# Designing a minibinder against a Planctomycetota SCP2 domain

The binder covers a largely helical surface of an SCP2 domain-containing protein from Planctomycetota, where exposed hydrophobic side chains lie beside lysines and arginines. All structures here are computed, and the effect of each mutation is inferred from a prediction of the complex rather than measured.

Target: MDVRFANPDQVSLLSHIFASILRRGLADAGVARKVAGLGRIGVEMAGMSITADFGDSSVTLSPGRESCRAWVGGGMADLLEVCLRGAVVRPWLEGRVAWGGNPFALLKLLAVLAAARK

Starting binder, 89 residues: SPELDDHLDDLDEIYDRFEDLVGRGAMSPSLRELHRRVTGKRPLVIRQLKKATDPEARILYDIVKETLEGAIAQLERALEAAEAAEAAN

Predicted starting complex, target first:
């Protein structure tokens, strides 16, 4: 699955980090198949809002928060721990990661992040 | 596991339908059908959790189980509210 930026001339460092994590996780074809067509998922961290729009063969990262079926956010330390160390499960269980919308859509996203840790 | 992935796809769809029905103020028969579908997933998810031997997989499946229980509770409250409103009419 291909990871793209909607506005490649203005991509934040955190968006680049998130794209790198997605590319690692989506390298697994089974994982990519799980999230194909997942739709728009919002991500918030440290005042940054991005939208990941999962299509059939690509995911597009856009700045800002568009109409999303689900969203995830948290403090910079907690979200960086999730993104860089793959410790997603414990912050989730302890309530340190905020979220809304369809929680089962977010659980599919967790599979990508878990695969990225490898 | 492919079985859990299939269950997550079903639950994703069921939850979208639930949100749509609640937003439209749907009547209890539609909510009761969703309640039947989601509670039917409970034993299937629990079975997957019990089969998992990898510690990280068990934690992930436990999150799925807790998420499912939360969704069931939300649906039961919505169903009770719809039934109460119908009885008042």
């Amino acid at each position: 699955m291909d990871v793209r930026f909607a506005n490649p001339d203005q991509v934040s460092l955190l968006s680049h980090i998130f794209a790198s994590i997605l590319r690692r996780g989506l390298a697994d074809a089974g994982v990519a198949r799980k999230v194909a067509g997942l739709g728009r998922i919002g991500v918030e961290m440290a005042g940054m809002s991005i939208t990941a729009d999962f299509g059939d063969s690509s995911v597009t990262l856009s700045p800002g928060r568009e109409s999303c079926r689900a969203w995830v956010g948290g403090g910079m330390a907690d979200l960086l721990e999730v993104c860089l160390r793959g410790a997603v499960v414990r912050p989730w269980l302890e309530g340190r990661v905020a979220w809304g919308g369809n929680p089962f859509a977010l659980l599919k996203l967790l599979a990508v992040l878990a695969a990225a840790r490898k | 596991s492919p079985e859990l992935d299939d269950h997550l796809d079903d639950l994703d769809e069921i939850y979208d339908r639930f949100e749509d029905l609640v937003g439209r103020g749907a009547m209890s028969p539609s909510l009761r059908e969703l309640h039947r579908r989601v509670t039917g997933k409970r034993p299937l998810v629990i079975r997957q959790l019990k089969k998992a031997t990898d510690p990280e997989a068990r934690i992930l499946y436990d999150i799925v189980k807790e998420t499912l229980e939360g969704a069931i509770a939300q649906l039961e409250r919505a169903l009770e509210a719809a039934e109460a409103a119908e009885a008042a009419n």

The binder's first helix presents aspartates to the target's Lys34, Arg69 and Lys108, and joins the third helix around target Phe104. The third helix also lies against target Val89, Leu93 and Leu107. Every mutation is in the binder, and each candidate is compared with its parent, the best design so far.

## p.Ile63Val

Binder Ile63, in helix 3, rests against target Val89 and Leu93. What happens when it loses a carbon?

The candidate scores level with the parent, which is kept. Val63 only grazes target Leu107, and binder Leu8 loses its contact with that residue. The original packing at position 63 seems to contribute little.

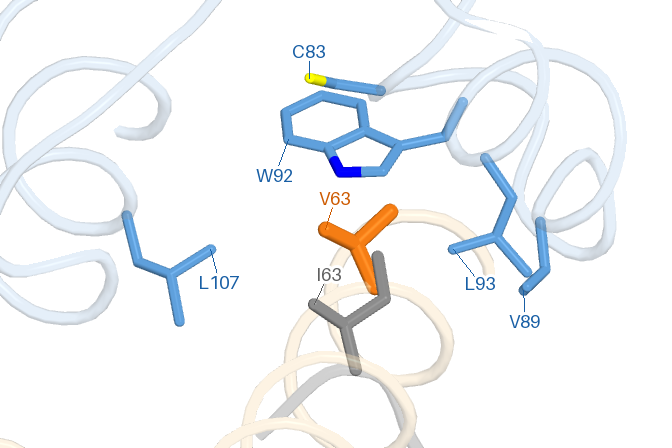
p.Ile63Val near target Val89, Leu93 and Leu107, with the old side chain gray, the new one orange and target residues blue. The close-ups each come from a single predicted structure, whose polar contacts are dashed; the discussion ignores those that don't recur across predictions.

## p.Tyr15Gln

Tyr15, in helix 1, lies against target Asn102, Pro103 and Phe104. How does glutamine compare?

It scores far below the parent. The binder adopts a different pose, with Gln15 touching target Leu13 and Met48 and hydrogen-bonding to the Leu13 backbone. A broad aromatic ring probably suits the original site better than a flexible amide.

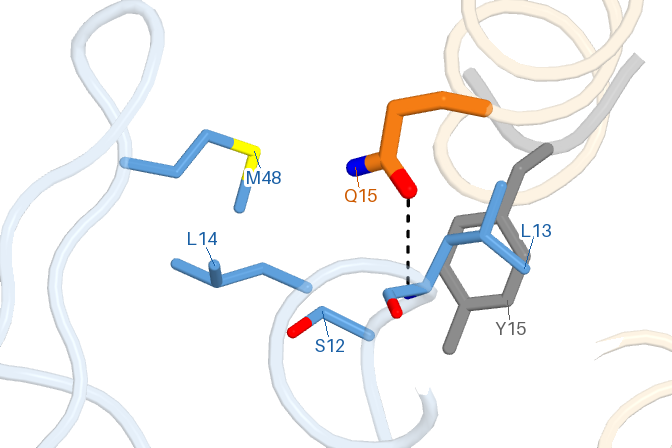
p.Tyr15Gln near target Leu13 and Met48, with the old binder laid onto the new pose.

## p.Asp5Gln

Asp5, early in helix 1, packs against target Lys34 and forms a salt bridge with it. What does a neutral amide do here?

The candidate underperforms in silico. Gln5 still touches Lys34, but the salt bridge is gone, suggesting that the charge is what helps.

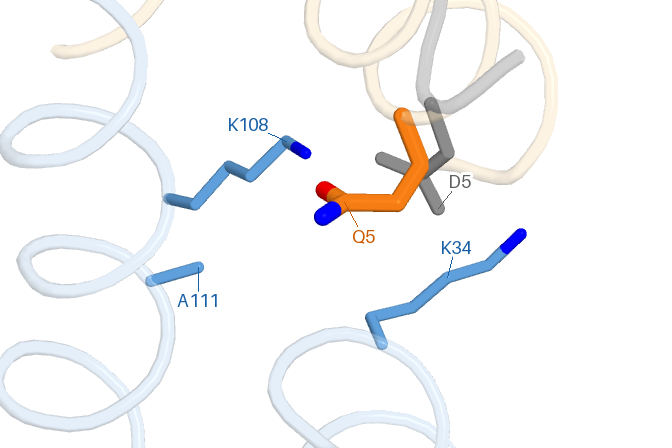
p.Asp5Gln beside target Lys34, Lys108 and Ala111.

## p.Asp12Glu

Asp12, in helix 1, forms salt bridges with target Arg69 and Lys108, packs against the latter and hydrogen-bonds to Asn102. How does a longer acid fare?

It outperforms the parent in silico and is carried forward. Glu12 keeps both salt bridges and the backbone hydrogen bond with Asn102, and now packs against Arg69, Phe104 and Ala105. The extra methylene likely adds enough packing to offset what is lost, including the other Asn102 bond and binder Leu8's contact with target Leu107.

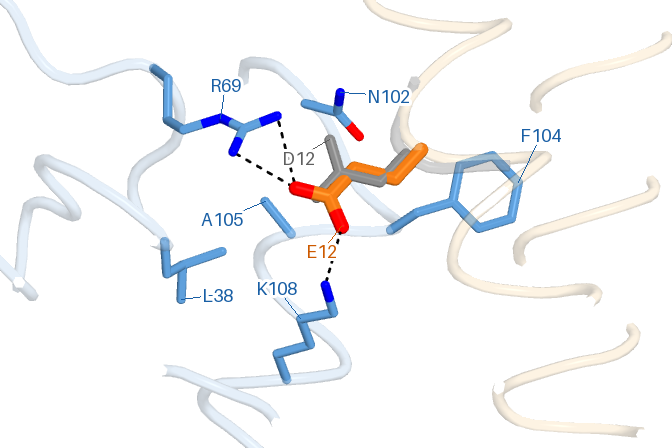
p.Asp12Glu among target Arg69, Asn102, Phe104, Ala105 and Lys108.

## p.Glu12Asp + p.Ile59Lys + p.Glu66Val

Glu12 makes the contacts just described. In helix 3, Ile59 now brushes target Val88, and Glu66 has no steady partner. What is the combined effect?

This candidate scores below the parent. Asp12 keeps the salt bridges but gives up the added packing, Lys59 leans on target Val89, and Val66 makes no lasting contact. Undoing the previous gain is a plausible cause, though the other mutations may contribute.

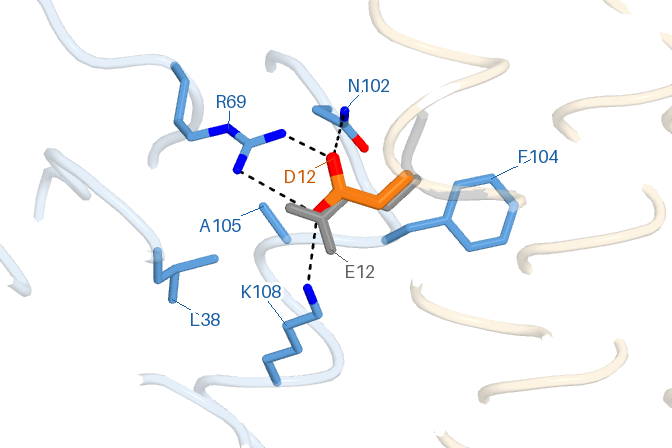
p.Glu12Asp among target Arg69, Asn102, Phe104, Ala105 and Lys108.

## p.Tyr15Met

Tyr15 still covers target Asn102, Pro103 and Phe104. How does a flexible hydrophobic side chain perform in its place?

It underperforms by a wide margin, and the binder cannot be placed reliably. Together with the glutamine result, this suggests that the site needs tyrosine's shape or hydroxyl, beyond simple hydrophobicity.

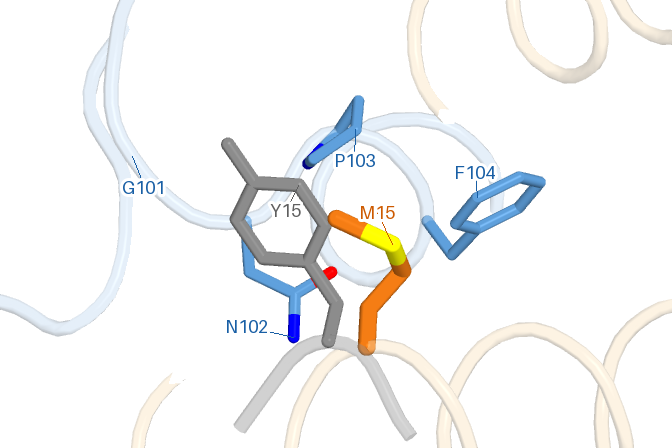
p.Tyr15Met beside target Gly101, Asn102, Pro103 and Phe104.

## p.Leu11Trp + p.Ile59Lys + p.Ile63Glu

Leu11, in helix 1, contacts target Phe104. Ile59 brushes Val88, while Ile63 now rests on Val89 and Leu110. What follows from a larger ring and two new charges?

The candidate scores far below the parent. Trp11 still meets Phe104, Lys59 has no steady partner, and Glu63 sits against Val88 and Val89. Binder Glu12 loses touch with target Ala105. An acid on nonpolar surface may be costly, as may tryptophan's bulk, but their effects cannot be separated.

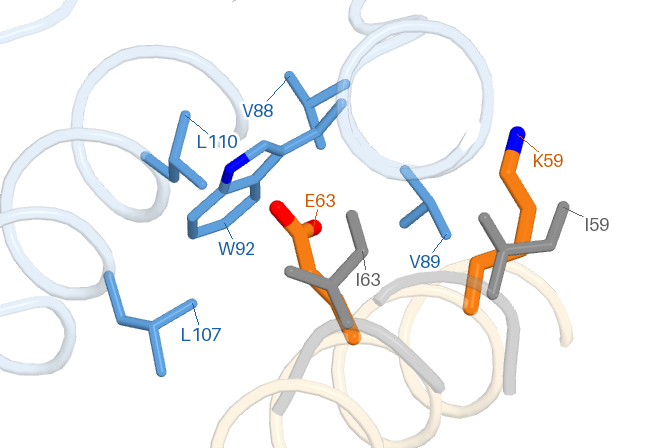
p.Ile63Glu and p.Ile59Lys near target Val88, Val89, Leu107 and Leu110.

## p.Glu12Ile + p.Glu19Lys + p.Leu68Phe

Glu12 pairs with target Arg69 and Lys108. Further along helix 1, Glu19 skims Gly101 and Asn102, and Leu68 in helix 3 skims Phe104. How does this set compare?

It underperforms in silico. Ile12 packs in the same area but cannot form salt bridges, Lys19 has no steady contact, and Phe68 settles against Phe104. The pose shifts: binder Leu8 and Glu56 gain contacts, while Thr67 leaves target Pro103, Phe104 and Leu107. The added packing apparently fails to cover these losses.

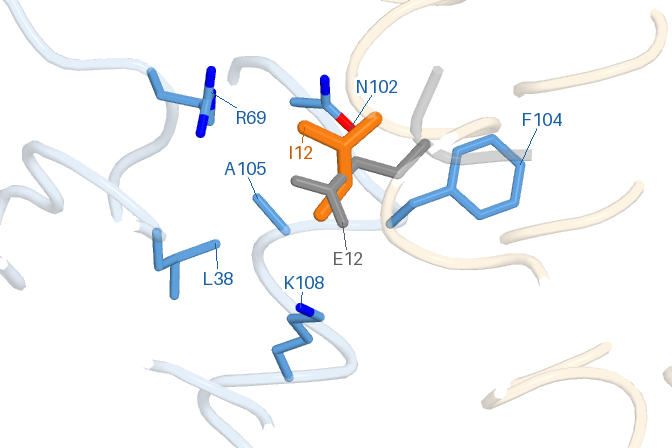
p.Glu12Ile among target Arg69, Asn102, Phe104, Ala105 and Lys108.

## p.Ser30Glu

Ser30, in helix 2, has no steady contact with the target. What does an acid do there?

The score is essentially unchanged, and the parent stays. Glu30 also finds no partner, probably because it lies away from the interface.

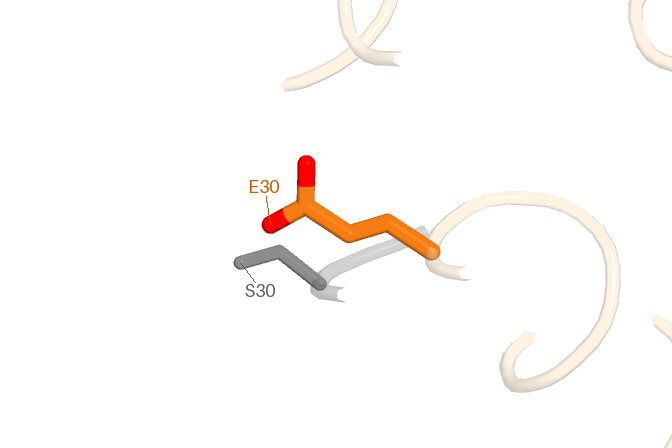
p.Ser30Glu, with no target residue close enough to draw.

## p.Leu11Arg

Leu11 packs against target Phe104. What happens when it becomes arginine?

The candidate falls far below the parent and yields no dependable pose. A long cation likely fits poorly at a hydrophobic contact on a surface that is already positively charged.

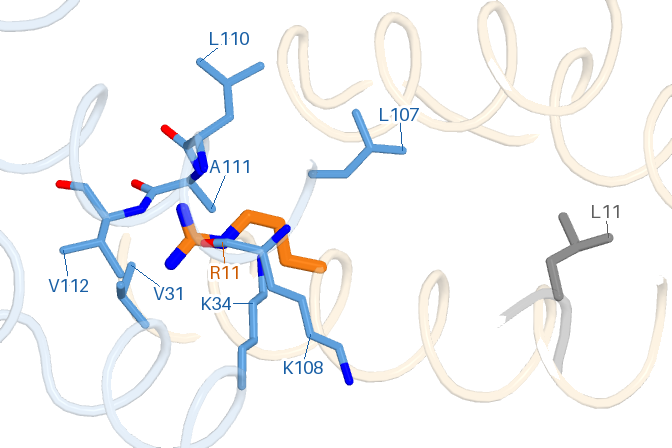
p.Leu11Arg laid onto the parent's pose, near target Lys34, Leu107, Lys108 and Ala111.

## p.Asp9Trp + p.Ile59Trp + p.Val64Tyr

Asp9, in helix 1, forms a salt bridge with target Lys108. In helix 3, Ile59 and Val64 lightly touch Val88 and Leu107, respectively. How do aromatics fare at these positions?

Together they underperform severely, leaving the binder's placement uncertain. Crowding and the removal of the acid are both possible causes, and no single mutation can be blamed.

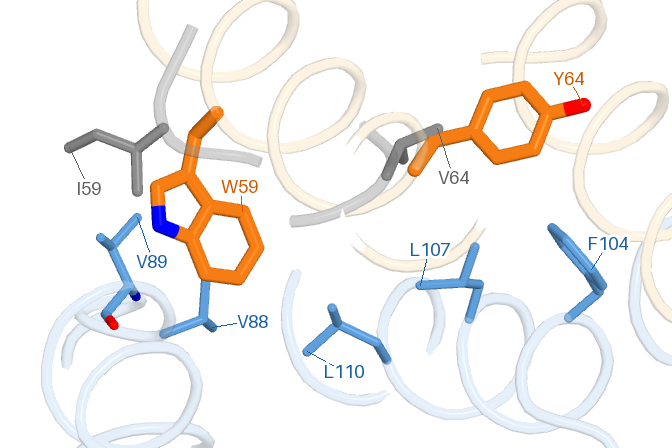
p.Ile59Trp and p.Val64Tyr laid onto the parent's pose, near target Val88, Val89, Phe104 and Leu107.

## p.Asp5Glu + p.Leu11Met + p.Glu12Gln

Along helix 1, Asp5 pairs with target Lys34, Leu11 touches Phe104, and Glu12 bridges Arg69 and Lys108. What do three chemically modest substitutions add up to?

The result scores far below the parent, with no trustworthy pose. Neutralizing Glu12 is a reasonable suspect. However, the isoleucine candidate also lacked that charge and still docked, so charge alone may not explain it.

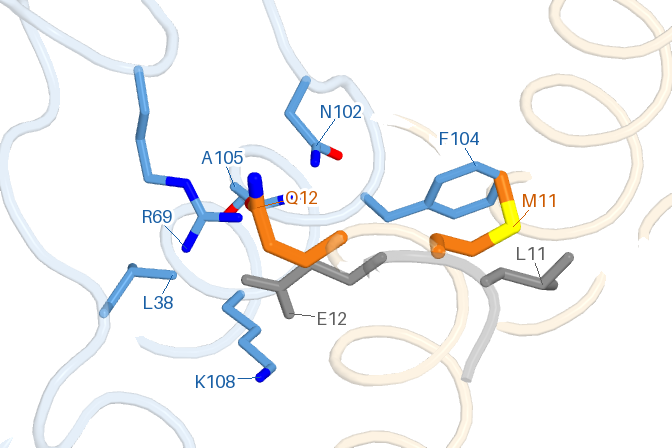
p.Glu12Gln and p.Leu11Met laid onto the parent's pose, near target Arg69, Asn102, Phe104 and Lys108.

## p.Tyr15Met + p.Thr67Ala + p.Glu69Ala

Tyr15 and helix 3's Thr67 both contact target Pro103 and Phe104, with Thr67 also reaching Leu107. Binder Glu69 has no steady partner. How does methionine fare alongside two alanines?

The candidate underperforms heavily, and no clear pose emerges. Since p.Tyr15Met did this alone, little can be learned about the alanines, except that they do not rescue it.

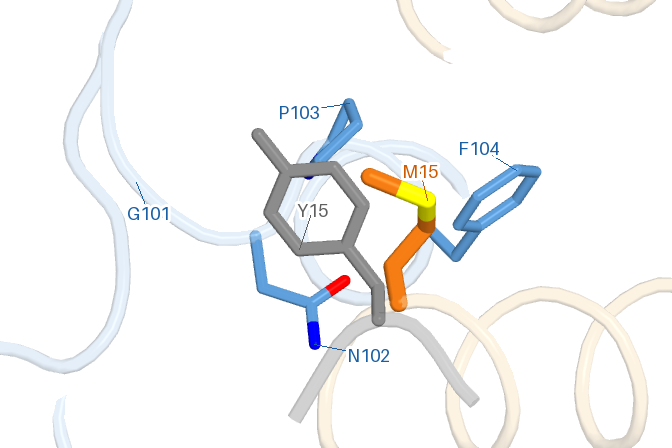
p.Tyr15Met laid onto the parent's pose, beside target Asn102, Pro103 and Phe104.

## p.Pro29Ala + p.Glu56Ile + p.Ile63Val

Pro29, in helix 2, makes no steady target contact. In helix 3, Glu56 forms a salt bridge with target Arg117, and Ile63 rests on Val89 and Leu110. What is the net effect?

This candidate outperforms the parent in silico, and all three mutations are carried forward. Ile56 trades the salt bridge for packing against target Ala111 and Ala115, and binder Leu60 gains contact with Ala111. Val63 keeps Val89, while Ala29 stays out of contact. Hydrophobic cover over the small target alanines is a likely explanation, although p.Glu56Ile is not tested alone.

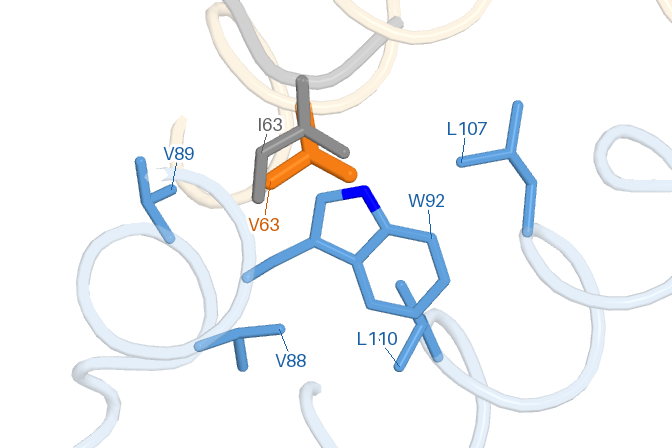
p.Ile63Val near target Val88, Val89, Leu107 and Leu110.

## p.Leu60Lys

Leu60, in helix 3, nestles against target Val88, Leu110 and Ala111. How does lysine compare?

It scores far below the parent, and the binder has no reliable placement. Burying a charge among these nonpolar residues is probably too costly.

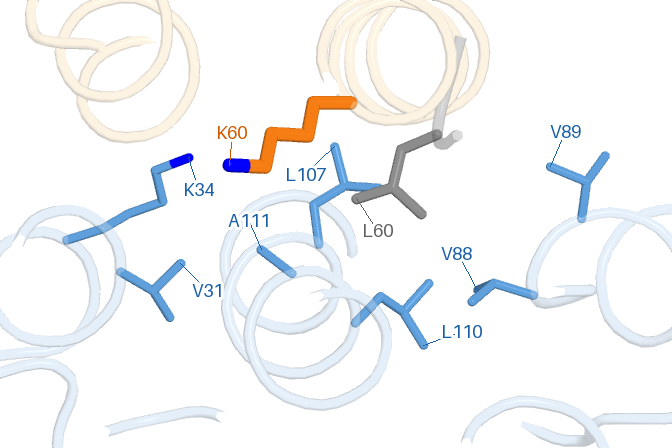
p.Leu60Lys laid onto the parent's pose, near target Val88, Leu110 and Ala111.

## p.Arg37Gln

Arg37, in helix 2, has no lasting target contact. What does removing its charge do?

The two designs score about equally, so the parent is retained. Gln37 likewise makes no steady contact, consistent with helix 2 lying outside the interface.

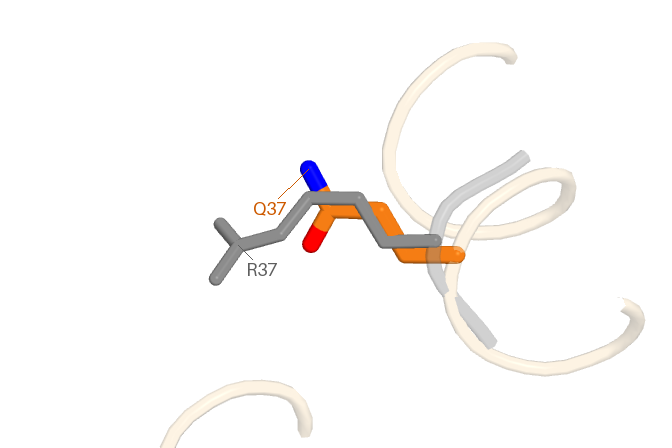
p.Arg37Gln, with no target residue near enough to draw.

## The final design and what the target favors

The best design carries p.Asp12Glu + p.Pro29Ala + p.Glu56Ile + p.Ile63Val. It scores far above the starting binder, and its interface is predicted with confidence.

Final binder: SPELDDHLDDLEEIYDRFEDLVGRGAMSASLRELHRRVTGKRPLVIRQLKKATDPIARILYDVVKETLEGAIAQLERALEAAEAAEAAN

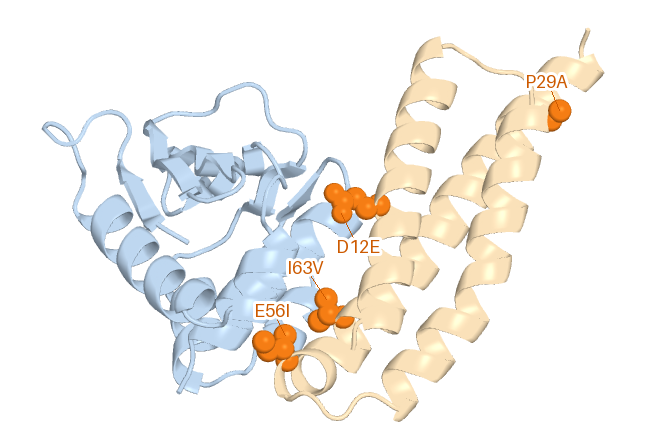
The final complex, with the target pale blue, the binder pale orange and side chains that differ from the start as orange spheres.

On helix 1, the predictions favor acids facing the target's basic residues: Asp5 at Lys34, Asp9 at Lys108, Asp16 at Arg69, and glutamate over aspartate at position 12, between Arg69 and Lys108. They also favor keeping Leu11 and Tyr15 against target Phe104, with the tyrosine extending over Asn102 and Pro103.

On helix 3, they favor aliphatic side chains: Ile56 over target Ala111 and Ala115, Leu60 against Val88, Leu110 and Ala111, and valine or isoleucine at position 63 by Val89. Binder Val64, Thr67 and Ala71 complete the cover over target Leu107 and Phe104, though none is tested alone.

The predictions argue against replacing Tyr15 with a flexible side chain, neutralizing Asp5, or putting a positive charge at position 11 or 60. With less certainty, because the mutations come in groups, they also disfavor removing the charge at position 12 and crowding the interface with large aromatics.